# Shaping a minibinder against a cupin domain protein

The target is a cupin type-2 domain-containing protein from an unclassified Bacillota bacterium, or possibly one domain of that protein.

Target sequence: MAEIETKPASLFRRFDPHAYRWDGVELEEYKLHQGQHPGEGWKDITRQVVAGRHGEPCAFRVRYFEVGPGGHSSLEKHEHIHIVMTLRGKGRVIIGDDVFETQPFDVMYVPPMTPHQFVNDGDEPFGFVCVVDADRDRPQPLSPEELARLKANPATAAVMRA

Starting minibinder, 76 residues: SNLEDLSDEELEDFRKIRRKQKRKAKKFLRKKYGDLGDEIVDAAFADESLSNYEIMDMLSDVMTPEQLDRVFPHTV

Folding the sequences together gives this model.
Amino acid sequence: MAEIETKPASLFRRFDPHAYRWDGVELEEYKLHQGQHPGEGWKDITRQVVAGRHGEPCAFRVRYFEVGPGGHSSLEKHEHIHIVMTLRGKGRVIIGDDVFETQPFDVMYVPPMTPHQFVNDGDEPFGFVCVVDADRDRPQPLSPEELARLKANPATAAVMRA
Amino acid sequence: SNLEDLSDEELEDFRKIRRKQKRKAKKFLRKKYGDLGDEIVDAAFADESLSNYEIMDMLSDVMTPEQLDRVFPHTV
Repeated sequence: MAEIETKPASLFRRFDPHAYRWDGVELEEYKLHQGQHPGEGWKDITRQVVAGRHGEPCAFRVRYFEVGPGGHSSLEKHEHIHIVMTLRGKGRVIIGDDVFETQPFDVMYVPPMTPHQFVNDGDEPFGFVCVVDADRDRPQPLSPEELARLKANPATAAVMRA
Repeated sequence: SNLEDLSDEELEDFRKIRRKQKRKAKKFLRKKYGDLGDEIVDAAFADESLSNYEIMDMLSDVMTPEQLDRVFPHTV
């Protein structure tokens, strides 16, 4: 029988609420990226892929993102969806033409090809867990027409970040 | 490009991210392509003004989606 390498997934990951870290999970930090076009950049965002990348035979990834004060994710779209639950602090989220204020345990659905951006206008960390497909398409920047639409909408214009 | 608008500290942070991305991409492509992998990565990252999306598009024929996610982890 050919040996197939499988790394047993950890059955349990202790959470450290002081550091906001899951044991054995790499912290991926992003301080600043100035994009080529409006909305392509991000600021003060970190990621921890807490499940699905550590030997679990699953079709999805569970990722924790944290947005520092004044930070934001990229303004982008893609075919794969998000299911998002806020865990920490407060934030504003663009989903399509709407802006939602979110707080812990709120749940959000980002439909296919729907513009979205997570924004922290506050002075405390804003953190959320996000579930996505493992096999998923690449993110895309918004078209000029989509950007113009969001800029013309007072709600999204007030929140969107470059 | 928007690089002109960055402070010295911001520009260094940007270049640090690009160096990390480049190192990770080389790790993946060396396994499959050897030294040619280094050349592919050097070409994809040569123009500092390219966006993450443009570099990802250039590498999409030689890297899997999981590999691209590890190199460019900041998309949500």

The site combined target strands, bearing aromatic residues and arginines, with the loops around them. The binder's first helix and the loop before it lay against target H33, Q34 and W42. In helix 3, binder Y53 rested on target E40 and P139 to P141 and hydrogen-bonded to target E76. In helix 4, binder E66 and D69 formed salt bridges with target arginines. The binder's tail ended with V76 among target F65, F118 and F128.

All structures here were modeled, so every effect on binding is a prediction, not a measurement. Each step made two swaps in the binder and was compared with the working design, the best one up to that point.

## Step 1: L6D and F14A

With L6D and F14A, predicted binding was much weaker, and the starting sequence remained the working design. Binder L6 had packed against target Q34, and F14 against target H33. The variant could not be placed reliably on the target. Both swaps removed nonpolar surface, which may have loosened this end of the binder.

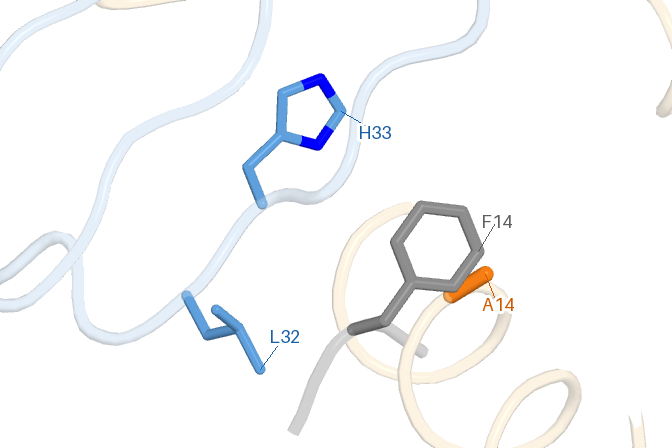
F14A near target L32 and H33, with the old side chain gray, the new one orange and target residues blue, as in all the close-ups. These views use one predicted model apiece and draw its polar contacts as dashes; the text follows the consensus of the predictions, so the two can differ.

## Step 2: R18Q and K24Y

R18Q and K24Y left predicted binding about the same and were not kept. In helix 1, R18 had only grazed target H33, and Q18 held no lasting contact. Y24 hydrogen-bonded to target E26, where K24 had no regular partner, and binder R70 gained a salt bridge to the same glutamate. New polar contacts need not pay off, perhaps because they replace equally good bonds to water.

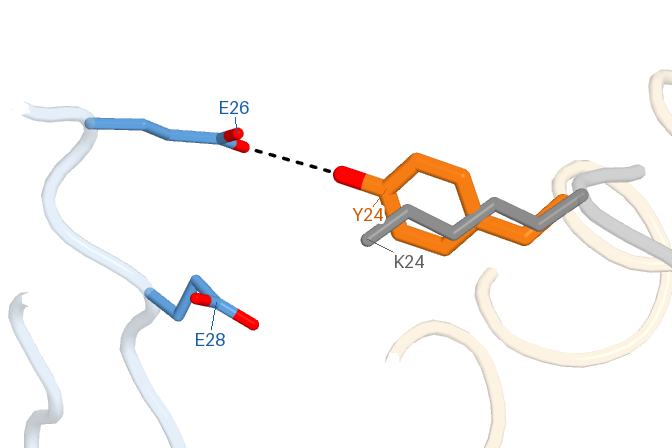
K24Y with target E26 and E28.

## Step 3: D13Y and Y53D

The variant with D13Y and Y53D came out behind in the prediction and was dropped. No dependable complex emerged. Binder D13 had made no consistent contact, whereas Y53 had covered target E40, P139, Q140 and P141. Aspartate lacks that broad ring and would bring negative charge near target E40 and E76, making Y53D the likelier cause.

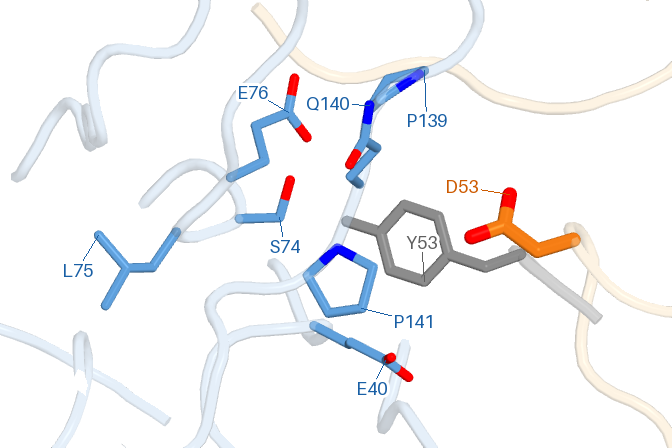
Y53D with target E40, E76 and P139 to P141.

## Step 4: I17L and H74Q

Predicted binding grew stronger with I17L and H74Q, and both entered the working design. In helix 1, I17 had touched target W42; leucine, which branches farther from the backbone, reached target H33 as well. In the tail, H74 had leaned on target W42, while Q74 hydrogen-bonded to target R136.

Binder T75 also shifted from target E76 and P139 onto W42, I45 and S73, and binder V76 lost target F65. The gain could have come from either swap or from this reseating of the tail.

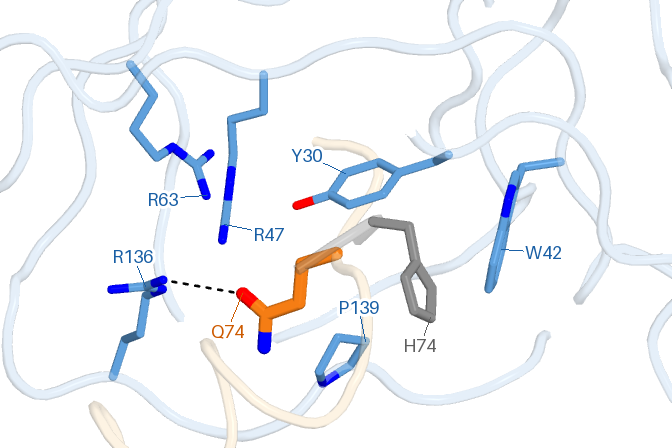
H74Q with target residues including W42, R136 and P139.

## Step 5: D13E and E66D

D13E and E66D came out far ahead in the prediction and were carried forward. Binder D13 had barely reached target L32, but glutamate, one carbon longer, packed on both target K31 and L32. Nearby, binder E9 gained a salt bridge to target K31, and E9 and E10 settled against target L32, while binder N2 and F14 left target Q36.

The shorter D66 kept the salt bridge to target R61 and gave up the one to R53. The contacts therefore suggested helix 1 as the source of the gain, although neither swap was tested alone.

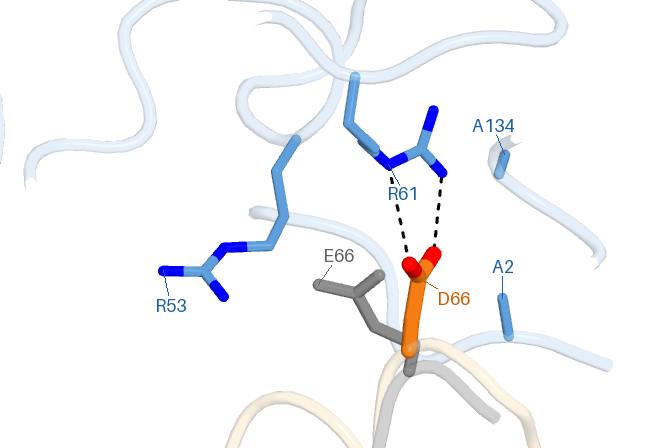
E66D with target A2, R53, R61 and A134.

## Step 6: Y53L and P65N

Y53L with P65N made predicted binding much weaker, so neither was kept. Binder Y53 had spanned target H37, E40 and P139 to P141, and P65 in helix 4 had rested on target D135. The model found no convincing placement for the variant. Leucine offers neither a flat face for the prolines nor a hydroxyl for target E76, which may explain part of the loss.

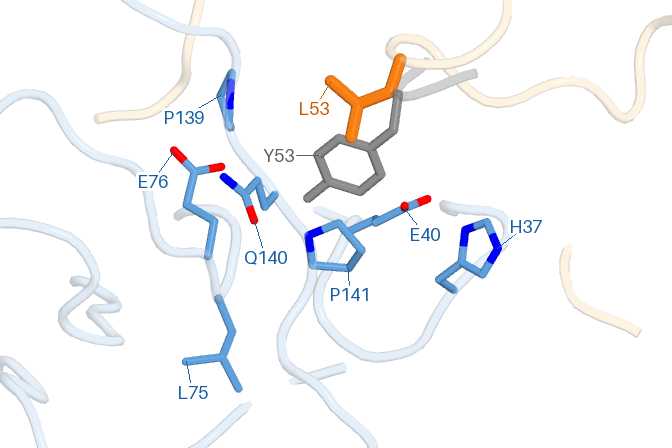
Y53L with target H37, E40, E76 and P139 to P141.

## Step 7: E13D and Q74Y

The pairing of E13D and Q74Y fell far behind in the prediction and was set aside. Shortened to aspartate, binder residue 13 lost target K31 and L32, and binder E9 and E10 lost their contacts there too. Q74, which now lay on target P139, became a tyrosine against target W42. New bonds elsewhere, including a salt bridge from binder D69 to target R63, apparently did not compensate.

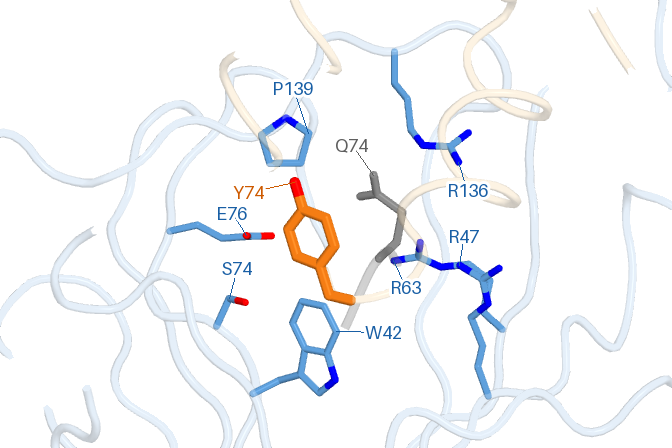
Q74Y with target residues including W42, R136 and P139.

## Step 8: Q74P and T75D

Predicted binding was far weaker after Q74P and T75D, and the working design stood. Binder T75 had packed on target Y30, W42, I45 and S73 and hydrogen-bonded to target S74. D75 left that niche for target P139, close to the like charge of target E76. Binder residue 74, as proline, moved from target P139 to F65. Repulsion and a stiffer backbone may both have disturbed the tail, and contacts from helix 1 were lost as well.

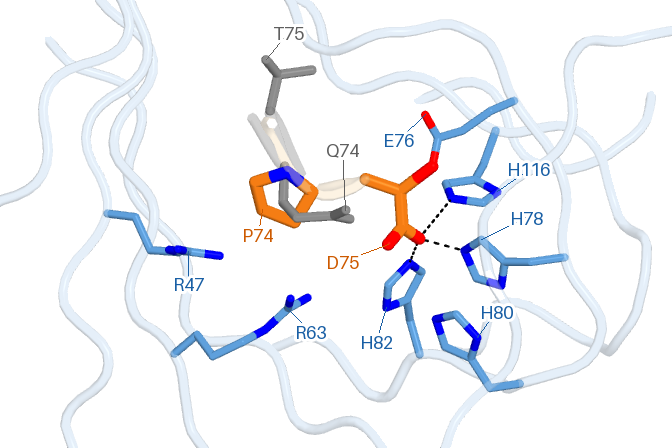
T75D and Q74P near target R47, R63, E76 and H82, with the old binder laid onto the new pose.

## Step 9: T75S and V76I

T75S and V76I also came out far behind in the prediction and were discarded. Serine keeps threonine's hydroxyl but lacks its methyl group, and S75 only brushed target R47, R63 and F65, without the hydrogen bonds to target S74. The larger I76 still packed on target F118 and F128, but exchanged its packing on target H82 for S73 and a backbone hydrogen bond to H78. Even conservative swaps seemed enough to unseat this tail.

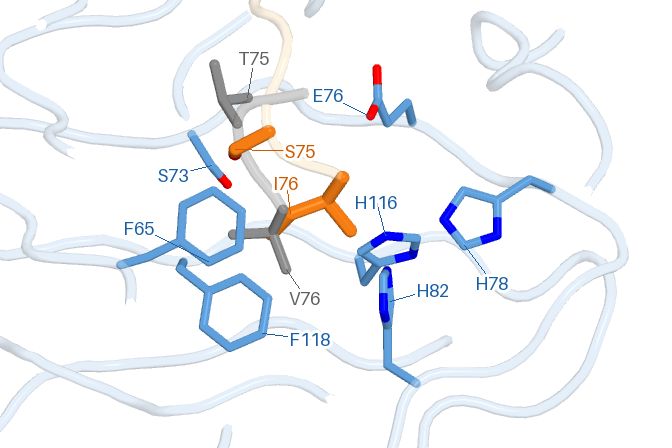
V76I and T75S with target residues including F65, S73, H82 and F118.

## Step 10: E13D and Y53F

With E13D and Y53F, predicted binding weakened sharply, and the pair was rejected. Binder D13 again lost target K31 and L32, as did its neighbor E9. F53 preserved most of the tyrosine's packing but, having no hydroxyl, could not hydrogen-bond to target E76. That bond may matter, though the accompanying E13D prevented a clean test.

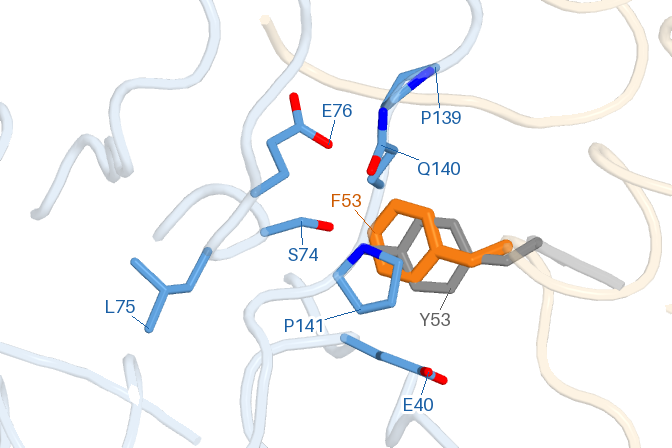
Y53F with target E40, E76 and P139 to P141.

## Step 11: E10D and E13R

E10D and E13R gave weaker predicted binding and were not adopted. Binder residue 10 moved from target L32 to a hydrogen bond with target Q34. R13 still packed on target L32 but no longer on K31, and the salt bridge from binder E9 vanished. Arginine's long stem can cover a leucine, but its positive charge probably suited the neighboring lysine poorly.

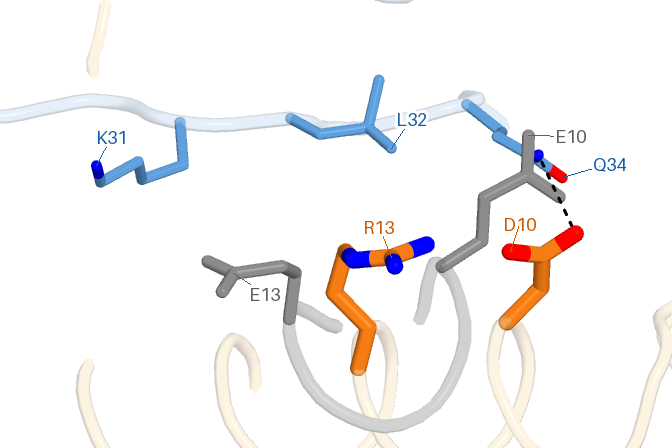
E13R and E10D with target K31, L32 and Q34.

## Step 12: E9P and T75V

Combining E9P with T75V put the design far behind in the prediction, so it went no further. Proline gave up binder E9's salt bridge to target K31 and its packing on L32, and binder E10 and E13 lost that patch too. Valine, similar to threonine in shape, stayed on target Y30, W42 and I45 but lost the hydrogen bonds to target S74. Each swap thus removed a polar anchor, and new hydrogen bonds from binder E10 and Q74 seemingly fell short of replacing them.

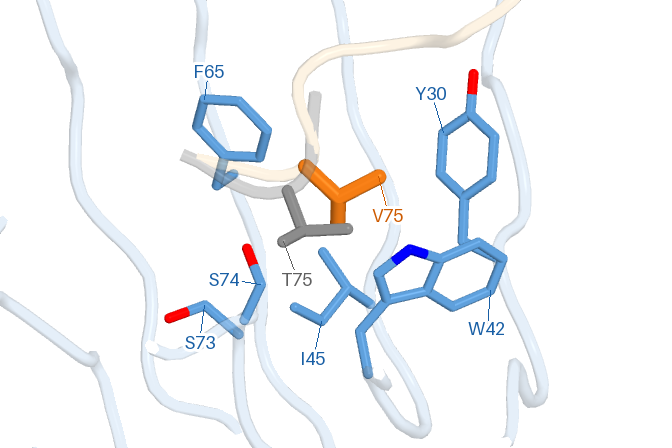
T75V with target Y30, W42, I45, F65, S73 and S74.

## Step 13: L6Q and P65T

L6Q and P65T made predicted binding stronger and joined the working design. Binder Q6 packed on target Q34 as leucine had, and added a hydrogen bond, a natural match between two amide side chains. In helix 4, residue 65 moved from target D135 to R136 on becoming threonine. Binder L50 lost a backbone hydrogen bond to target Q36. The new bond at Q34 was a plausible benefit, but its share could not be separated from that of P65T.

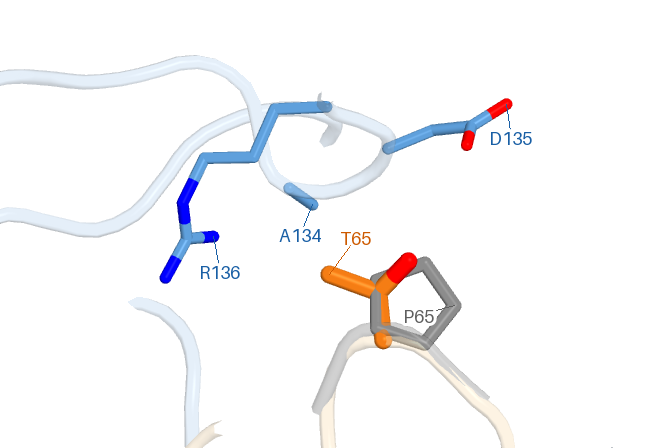
P65T with target A134, D135 and R136.

## Step 14: S51H and Q74F

Predicted binding became much weaker with S51H and Q74F, and both were dropped. In the loop before helix 3, S51 had hydrogen-bonded to target H37; histidine bonded to and packed on target E40 instead. Binder Q74 had been only lightly engaged, while F74 lay on target W42, as Y74 and the original H74 had. A ring here may compete with binder T75 for that tryptophan. Binder Q6 and E9 also lost their polar bonds, which the local changes did not readily explain.

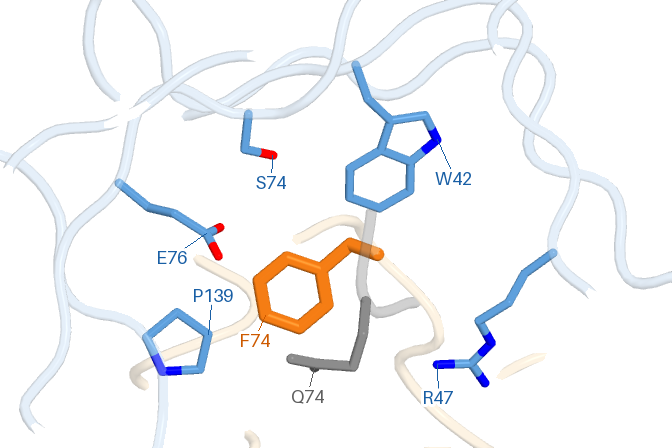
Q74F with target W42, R47, S74, E76 and P139.

## Step 15: S1I and E13I

S1I plus E13I came out behind in the prediction and was not retained. At the binder's N-terminus, I1 touched target Q36, where serine had no stable contact. I13 kept target L32 but lost the packing and salt bridge that E13 by now made with target K31. Binder E9 and E10 also disengaged, suggesting that nonpolar bulk alone was insufficient at position 13.

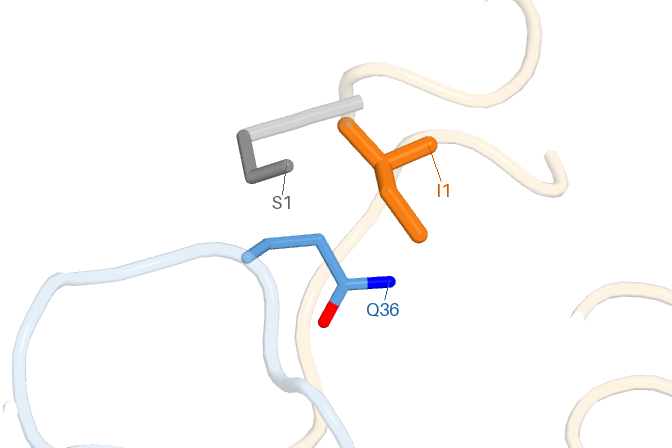
S1I near target Q36, with the old binder laid onto the new pose.

## Step 16: R19E and T75S

R19E and T75S weakened predicted binding, leaving the working design unchanged. Binder residue 19 had no regular target partner with either charge. S75 abandoned target W42, I45, S73 and S74 for a hydrogen bond to E76 and packing on P139, and binder P73 lost target W42. This pointed toward the missing methyl group, although an indirect effect of R19E remained possible.

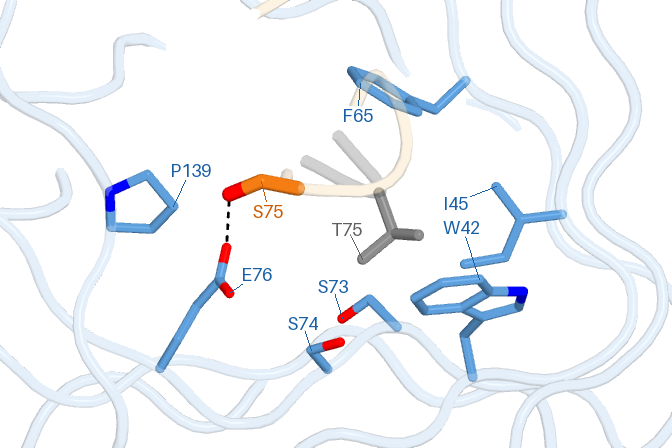
T75S with target residues including W42, I45, S74, E76 and P139.

## Step 17: E13D and E54D

The variant carrying E13D and E54D finished behind in the prediction and was left aside. In helix 3, residue 54 just skimmed target H37 before and after. Binder D13, however, lost target K31 and scarcely reached L32, while binder Q6 and E9 lost their bonds to target Q34 and K31. Since aspartate retains the charge, glutamate's length appeared to matter.

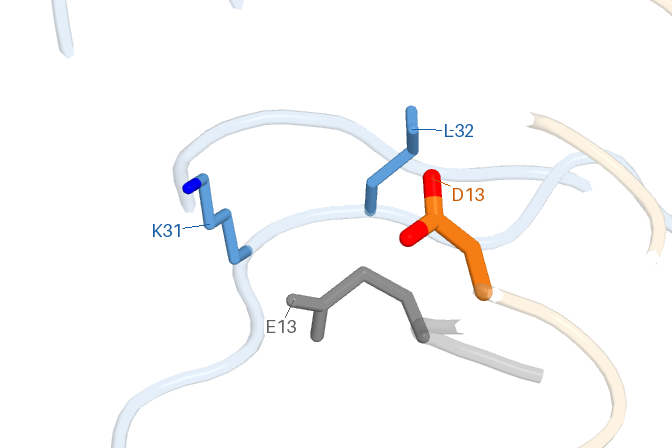
E13D with target K31 and L32.

## Step 18: E10D and Y53R

After E10D and Y53R, predicted binding was far weaker, and neither swap was kept. Binder D10 no longer held target L32. R53 in the binder hydrogen-bonded to the backbone of target P139 and packed on Q140, but lost the tyrosine's contacts with target H37, E40, E76 and P141. Despite the nearby glutamates it formed no salt bridge, suggesting that this spot suited a ring better than a positive charge.

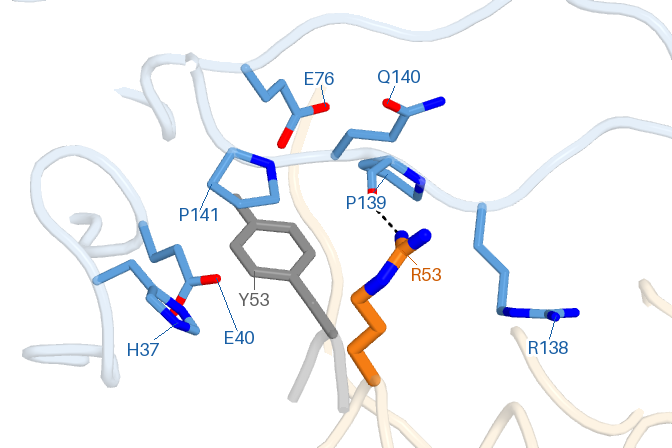
Y53R with target H37, E40, E76 and R138 to P141.

## Step 19: E9R and P73W

E9R and P73W landed far behind in the prediction and were rejected. Binder E9 had paired with target K31, and P73 had nestled against target Y30 and W42. The variant yielded no trustworthy bound structure. Charge reversal beside the lysine and a bulky ring in place of a compact proline were both plausible causes.

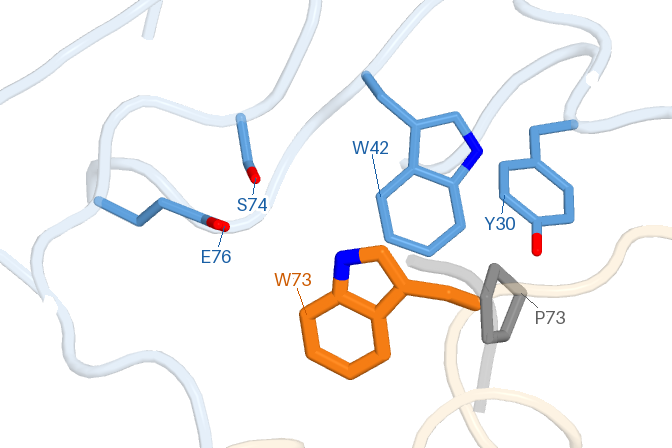
P73W with target Y30, W42, S74 and E76.

## The resulting design

The best design was the one from step 13, carrying L6Q, D13E, I17L, P65T, E66D and H74Q. Its predicted binding was much stronger than that of the starting sequence, and its interface was modeled with confidence.

Final sequence: SNLEDQSDEELEEFRKLRRKQKRKAKKFLRKKYGDLGDEIVDAAFADESLSNYEIMDMLSDVMTTDQLDRVFPQTV

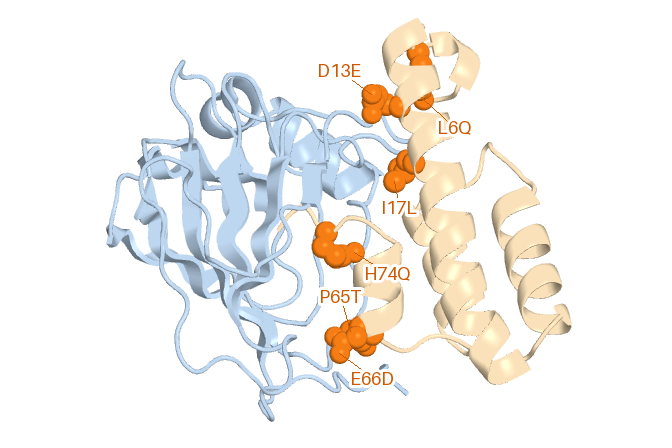
The final complex, with the target pale blue, the binder pale orange and the side chains that differ from the start as orange spheres.

## What this target wants from a binder

Because swaps came in pairs, preferences at single positions are inferences. Along target K31 to Q34 and W42, the predictions favored glutamates at binder positions 9, 10 and 13, long enough to lie on target L32, with 9 and 13 also pairing with K31. Glutamine at 6, phenylalanine at 14 and leucine at 17 completed that face.

At binder position 53 they favored tyrosine, with its ring on target P139 to P141 and its hydroxyl available to E76. Acidic residues at 57, 66 and 69 met target R138, R61 and the group of R47, R53 and R136, although only 66 was varied. Threonine at 65 rested on target R136.

In the tail, the predictions favored compact proline at 73, glutamine at 74 and valine at 76, the last against target H82, F118 and F128. Threonine at 75 supplied both packing on target W42 and I45 and hydrogen bonding to S74.

They argued against shortening the helix 1 glutamates, placing positive charge beside target K31, replacing binder Y53, putting an aromatic ring at 73 or 74, and removing either the methyl or the hydroxyl of binder T75.